Designing a minibinder for tail completion protein gp17

The target is tail completion protein gp17 from Pigmentiphaga litoralis.

Target sequence: MTIEKDILTTLTAGLGAFVGDRVFVDGAPAGTQTPYVVFTQVGGATFGFLESKAPDKKNGRFQVNAWADTRLAVAPIGRLIEDVLVESPALRATVLTGVSSANNDGVDLHGTQQDFSIWFAS

Starting binder sequence: QPLENARRQYRLFIRMYRRYGRNGEDREAYQEFFYNFAKRLAELLKKELEEESSSDGSGSSRRSSRRLRRLLRRVRRFMSRLRAARKKQ

Folding the sequences together gives this model.
């Protein structure tokens, strides 16, 4: 089971009433109905103070975006993403940034962005 | 576990409703958003109840179904309150 599958499962289980099954890795198809959530790993391996055991656990930095038709609609979803990920016993994500607004060039959507640190078995 | 997932989503719904739909300066603008949210949650709960009925048998399953029905009633009550608020005009 990949870390992306675990994140997808966690977000879908927590956000289903808000976004249905519209949680995507790396990008959403063009024309995807709002609201939806996208996440991607944005690199960010830290210097490994645990490198002697690095094969057992890895750290990833994950950027998570929510997209909706209005600023008002997207704000609660962005906050829910944080709650769902941080409160997950399986992921126990750590917040790396505050929630910020995001833009989607070429499309009139309102977004949030927030980065998380997530440890996972390799 | 369907009951645990439903309770989590209901708790999160209430948390967001209190923050944005009840206590914020934009609360009137949020009413449609939270009505649609509650409708989706009610649909999810109804679907979970139908699946629990099909799987039958155990006392655990019966207790879960009772709790899911109670939760569905709470969500439907929220929906009714949100509808009634626009009629106070």
């Amino acid at each position: 089971m990949t870390i992306e599958k675990d994140i997808l499962t966690t977000l879908t289980a927590g956000l289903g009433a808000f976004v249905g099954d519209r949680v995507f890795v790396d990008g959403a198809p063009a024309g995807t109905q709002t609201p939806y959530v996208v996440f991607t790993q944005v690199g960010g391996a830290t210097f490994g103070f645990l490198e002697s055991k690095a094969p057992d656990k890895k750290n990833g930095r994950f950027q998570v975006n929510a997209w909706a038709d209005t600023r008002l609609a997207v704000a609660p979803i962005g906050r829910l993403i944080e709650d769902v990920l941080v409160e997950s016993p399986a992921l126990r994500a750590t917040v790396l940034t505050g929630v910020s607004s995001a833009n989607n060039d070429g499309v009139d959507l309102h977004g949030t962005q927030q980065d998380f640190s997530i440890w996972f078995a390799s | 576990q369907p009951l645990e997932n439903a309770r989590r989503q209901y708790r999160l719904f209430i948390r967001m409703y209190r923050r944005y739909g009840r206590n914020g300066e934009d609360r009137e603008a949020y009413q449609e958003f939270f009505y649609n949210f509650a409708k989706r949650l009610a649909e999810l709960l109804k679907k979970e109840l139908e699946e629990e009925s099909s799987s039958d048998g155990s006392g655990s399953s019966r207790r879960s179904s009772r709790r899911l029905r109670r939760l569905l009633r709470r969500v439907r009550r929220f929906m009714s309150r949100l509808r009634a608020a626009r009629k106070k005009q």

All structures here were computed, and each effect came from comparing predicted interfaces, with nothing measured.

The first round made the swap R8L in the binder's first helix, where Arg8 only grazed the target's Ala13. Placed in the starting design, it shifted predicted binding favorably, and the variant became the reference, the best design so far. Leu8 lay against the target's Gly14, and the binder's Asn5 now reached Ala13. Glycine leaves the backbone exposed, and a compact nonpolar side chain probably covered it better than a flexible, charged one.

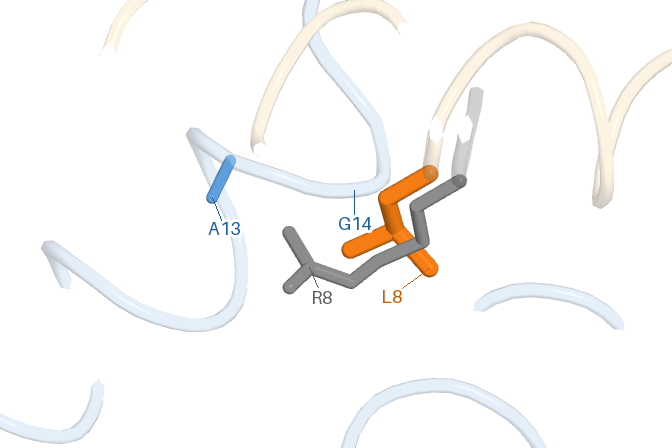
R8L beside the target's Ala13 and Gly14, with the old side chain gray, the new one orange and target residues blue. Only one of the repeated predictions is pictured each time, with dashes for its possible hydrogen bonds; only those that persist from model to model count as bonds in the text.

The second round paired R19E in the first helix with R40L in the second. The binder's Arg19 had rested against the target's Arg79, positive beside positive, and Arg40 against the target's Ala17. The predicted call was no difference, so the reference stood. Glu19 formed a salt bridge with Arg79, while Leu40 hardly reached Ala17. The better charge pairing may have been offset by lost packing, or an exposed salt bridge may have been worth little.

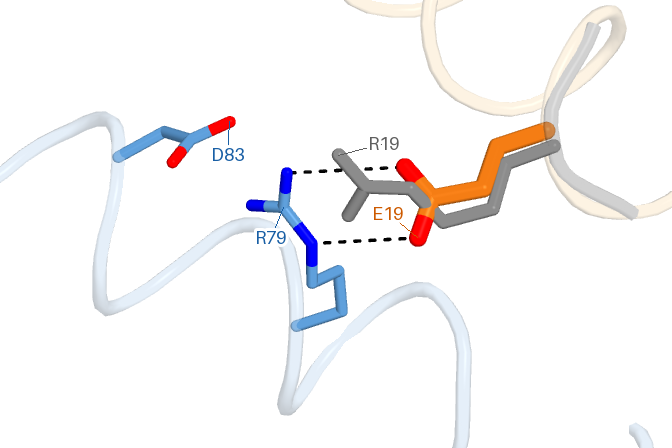
R19E with the target's Arg79 and Asp83.

The third round tried D26A in the loop between these helices, where the binder's Asp26 touched the target's Leu72. The complex was predicted to be far looser than with the reference. Ala26 had no lasting hold on the target, and the binder's Met16 and Tyr20 each lost a contact. Aspartate often caps the start of a helix, so it may have shaped this end of the binder as well as touching Leu72.

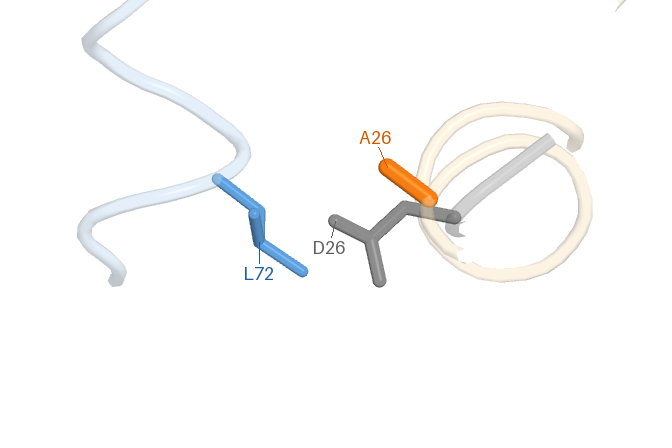
D26A with the target's Leu72.

The fourth round made Y20D in the first helix, where the binder's Tyr20 covered the target's Ala75 and Pro76. This shifted predicted binding unfavorably. Asp20 kept Pro76 and formed a salt bridge with the target's Arg79, but Ala75 was uncovered and the binder's Tyr30 lost its hydrogen bond to the target backbone. A charge pair apparently could not replace a broad ring over small nonpolar residues.

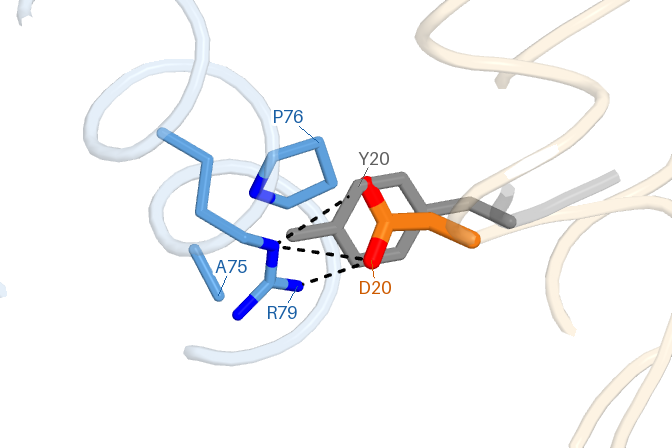
Y20D with the target's Ala75, Pro76 and Arg79.

The fifth round combined M16L in the first helix with A29W in the second. The binder's Met16 had contacted the target's Pro76, Arg79 and Leu80, while Ala29 just brushed Leu72. The computed call was no difference, and neither swap was kept. Leu16 traded Arg79 for the target's Phe18, and Trp29 spread over Leu72 and Ala73. Leucine, close to methionine in size, seemed tolerable, although the tryptophan could have masked a loss.

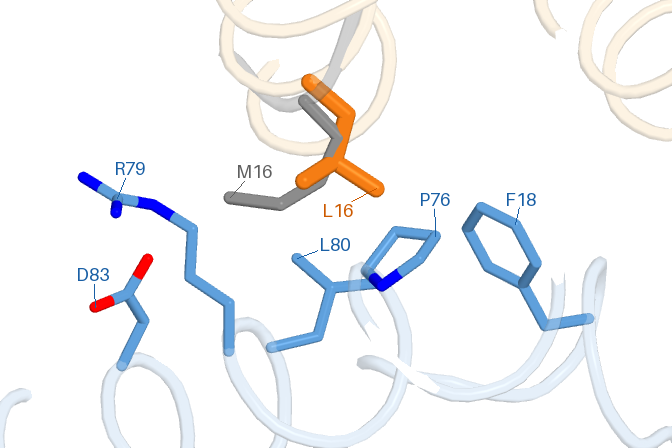
M16L among the target's Phe18, Pro76, Arg79, Leu80 and Asp83.

The sixth round brought A29E and L41F into the second helix. The binder's Ala29 and Leu41 had only skimmed the target's Leu72 and Ala17, respectively. The complex was predicted to be tighter, and this variant became the reference. Glu29 rested on Leu72 and Phe41 on Ala17, while the binder's Phe13 and Met16 gained contact with the target's Phe18. Larger side chains plausibly closed gaps at both ends of the interface, though neither swap could be credited alone.

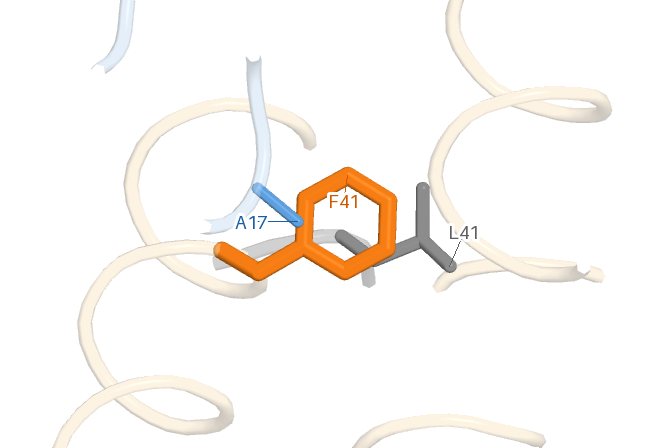
L41F with the target's Ala17.

The seventh round joined M16F with F33D in the second helix. The binder's Met16 had touched the target's Phe18, Pro76, Arg79 and Leu80, and Phe33 had touched Phe18, Ala73 and Pro76. Together the swaps shifted predicted binding very unfavorably. The variant could not be placed reliably, so its contacts were unknown. A rigid ring might have crowded the center, and a carboxylate would have been costly to bury on a nonpolar patch.

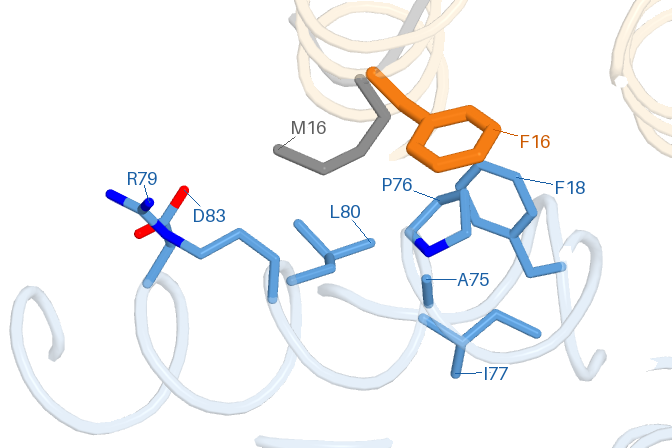
M16F, laid onto the reference's pose, among target residues including Phe18, Pro76, Arg79 and Leu80.

The eighth round combined R15N and M16L in the first helix. The binder's Arg15 had formed salt bridges with the target's Asp83 and Glu87, next to Met16 in its mostly nonpolar site. The predicted call was much worse. Asn15 fell out of contact, and Leu16 held only the target's Pro76 and Arg79. The binder's Arg11 picked up Glu87 without rescuing the design. Since M16L had been tolerated alongside A29W, the lost arginine was the likelier cause.

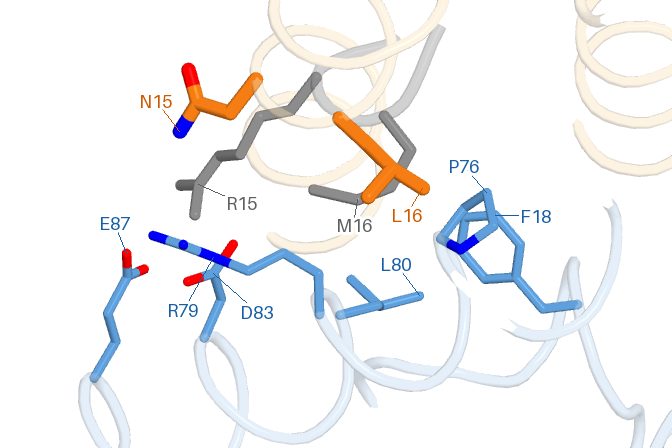
M16L and R15N with the target's Phe18, Pro76, Arg79, Leu80, Asp83 and Glu87.

The ninth round tried F37H in the second helix, where the binder's Phe37 met the target's Phe18 and Pro35. The modelled complex was likely no different from the reference, which stayed in place. His37 kept both contacts and added a hydrogen bond to the backbone of Phe18. That bond may merely have repaid the cost of taking a more polar ring out of water.

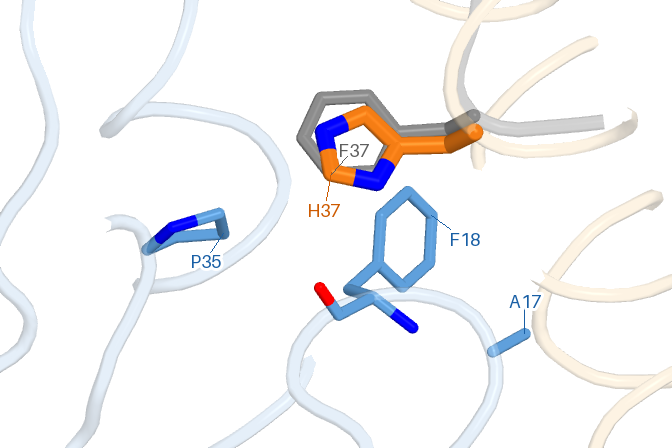
F37H with the target's Ala17, Phe18 and Pro35.

The tenth round made M16F alone, replacing the binder methionine that lay among the target's Phe18, Pro76, Arg79 and Leu80. It shifted predicted binding sharply for the worse. Phe16 retained only Leu80, and the binder's Phe13, Arg19 and Tyr20 also lost contacts. The site seemed to accept an aliphatic chain but not a wide, flat ring. This swap could by itself have explained the seventh round, leaving the effect of F33D unknown.

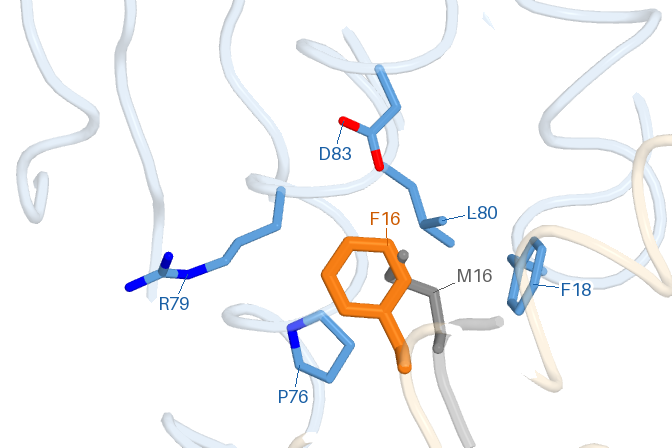
M16F with the target's Phe18, Pro76, Arg79, Leu80 and Asp83.

The eleventh round made K46E in the second helix, where the binder's Lys46 had no persistent partner on the target. The computed call was no difference, and the swap was dropped. Glu46 found no partner either, so the charge reversal was probably too far from the interface to matter.

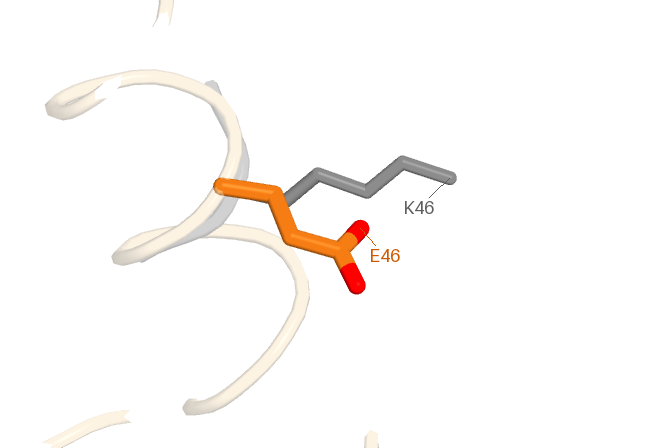
K46E, with no target residue near enough to be drawn.

The twelfth round tried R15A, removing the binder side chain that bridged the target's Asp83 and Glu87. The complex was expected to be far looser than with the reference. No trustworthy arrangement of the two chains emerged. Alanine favors helices, so the likely problem was the loss of a long, positive side chain able to reach both acids. This single swap supported the reading of the eighth round.

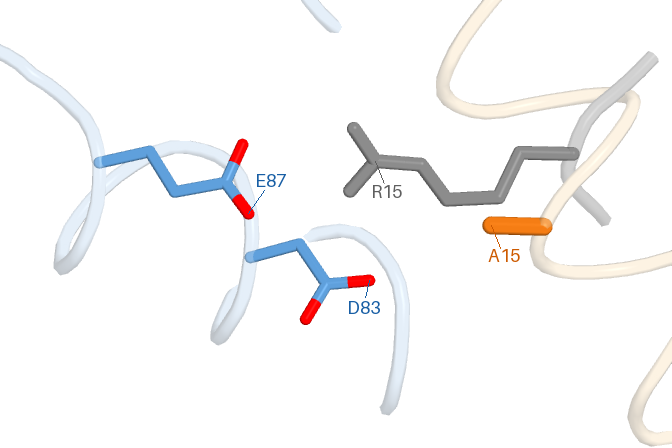
R15A with the target's Asp83 and Glu87.

The thirteenth round paired Q9L and R15L in the first helix. The binder's Gln9 had hydrogen-bonded to the backbone of the target's Ala13 and touched Gly16, while Arg15 held Asp83 and Glu87. The pair shifted predicted binding very unfavorably, and the binder's position became uncertain. Leucine could supply neither the hydrogen bond nor the salt bridges. Because losing Arg15 had already been so costly, the result said little about position 9.

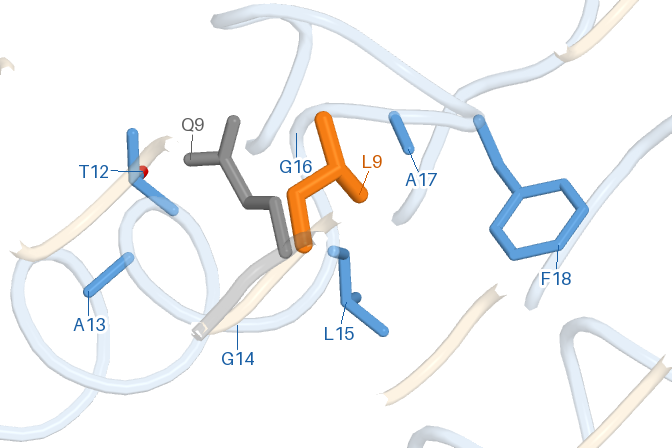
Q9L, laid onto the reference's pose, beside the target's stretch from Thr12 to Phe18.

The fourteenth round made Y20V, where the binder's Tyr20 now spanned the target's Ala75, Pro76 and Arg79. The predicted call was much worse. Val20 no longer held on to the target, and the binder's Met16 and Arg19 slipped off Arg79. Both aspartate and valine had fallen short here, suggesting that the site needed the reach and breadth of the ring, and that nonpolar character alone was not enough.

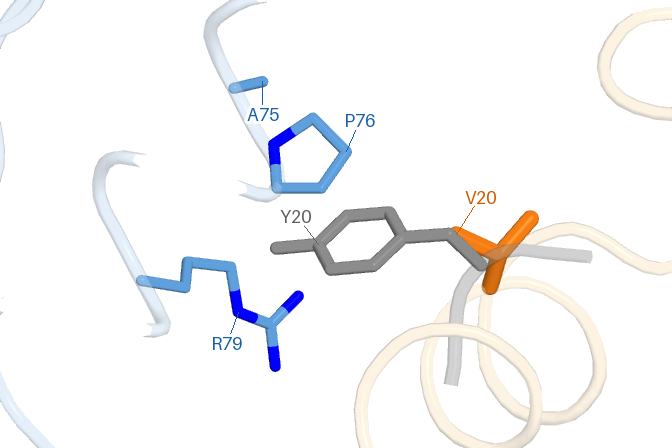
Y20V with the target's Ala75, Pro76 and Arg79.

The fifteenth round combined Q9V with E29M. The binder's Gln9 had bonded to the backbone of the target's Ala13, and Glu29 had leaned on Leu72. The complex was predicted to be far looser, and the model could not settle on a placement. Valine has no hydrogen-bonding side chain and is a poor helix former, while position 29 had accepted quite different residues. Suspicion therefore fell on Q9V, although it was never tested alone.

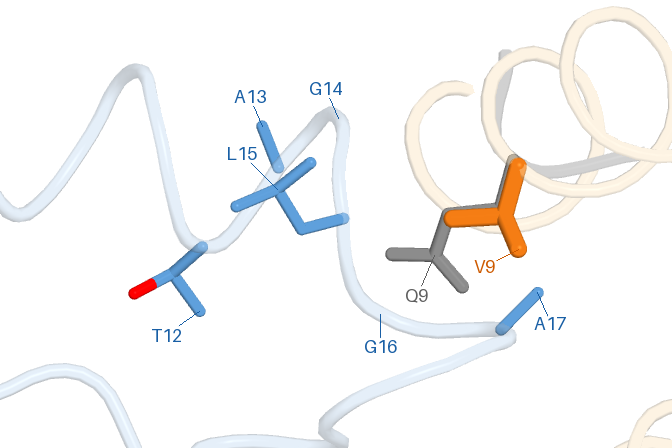
Q9V, laid onto the reference's pose, beside the target's stretch from Thr12 to Ala17.

The sixteenth round put Y30D and L44N into the second helix. The binder's Tyr30 had contacted the target's Leu72 and Pro76 and hydrogen-bonded to the Leu72 backbone, whereas Leu44 only brushed Gly16 and Gly20. The swaps shifted predicted binding heavily for the worse and left no dependable model of the complex. Losing the tyrosine's packing and hydrogen bond was the likelier cause, though Asn44 might also have weakened the helix.

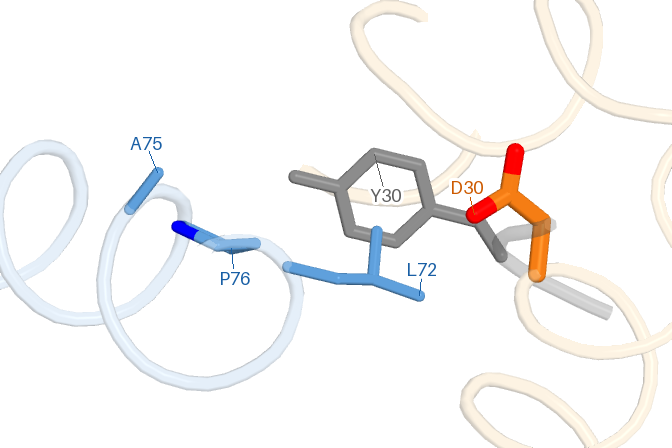
Y30D with the target's Leu72, Ala75 and Pro76.

The seventeenth round made F33L and R40N in the second helix. The binder's Phe33 had touched the target's Phe18, Ala73 and Pro76, and Arg40 now sat near the target's likewise positive Arg22. The predicted call was better, and the variant became the reference. Leu33 settled against Leu72 and Ala73, while Asn40 stayed clear of the target. A better nonpolar fit or relief of repulsion could have helped, but the two were not separated, and removing Arg40 in the second round, alongside R19E, had brought no net gain.

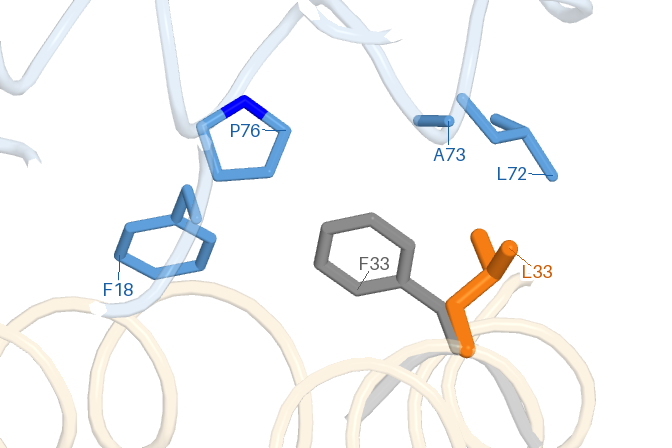
F33L with the target's Phe18, Leu72, Ala73 and Pro76.

That variant was the best overall, carrying R8L, A29E, F33L, R40N and L41F. Its interface was modelled with confidence, and its predicted binding was far better than that of the starting design.

Final binder sequence: QPLENARLQYRLFIRMYRRYGRNGEDREEYQELFYNFAKNFAELLKKELEEESSSDGSGSSRRSSRRLRRLLRRVRRFMSRLRAARKKQ

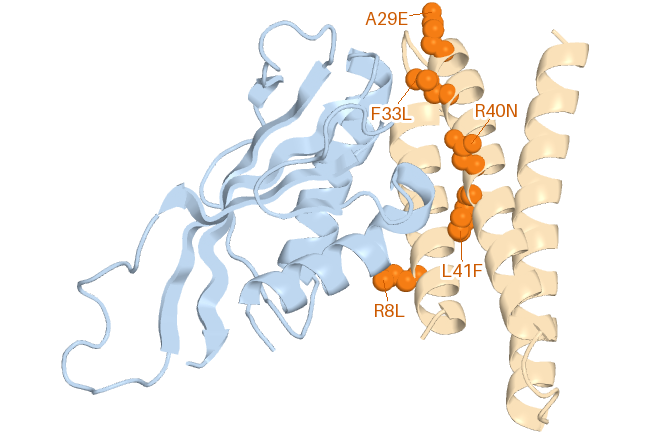
The final complex, with the target pale blue, the binder pale orange and side chains that differ from the start as orange spheres.

The predictions favored a binder that covered the target's nonpolar surface around Phe18, Leu72, Pro76 and Leu80 and secured the edges with polar contacts. Single swaps gave the clearest guidance: arginine at binder position 15 for the target's Asp83 and Glu87, methionine at 16 in the center, tyrosine at 20 over Ala75 and Pro76, aspartate at 26 beside Leu72, and leucine at 8 over Gly14. Paired swaps pointed less firmly to keeping the binder's Gln9 and Tyr30 for their hydrogen bonds to the target backbone, and to glutamate at 29, leucine at 33, asparagine at 40 and phenylalanine at 41. Position 37 accepted either ring tried, and 46 accepted either charge.

The predictions argued against removing the binder's Arg15, forcing a phenyl ring into position 16, or shortening the side chains at 20 and 26. New salt bridges to the target's Arg79 brought no net gain, and the modelled interface did best where well-fitted packing was added with its existing anchors intact.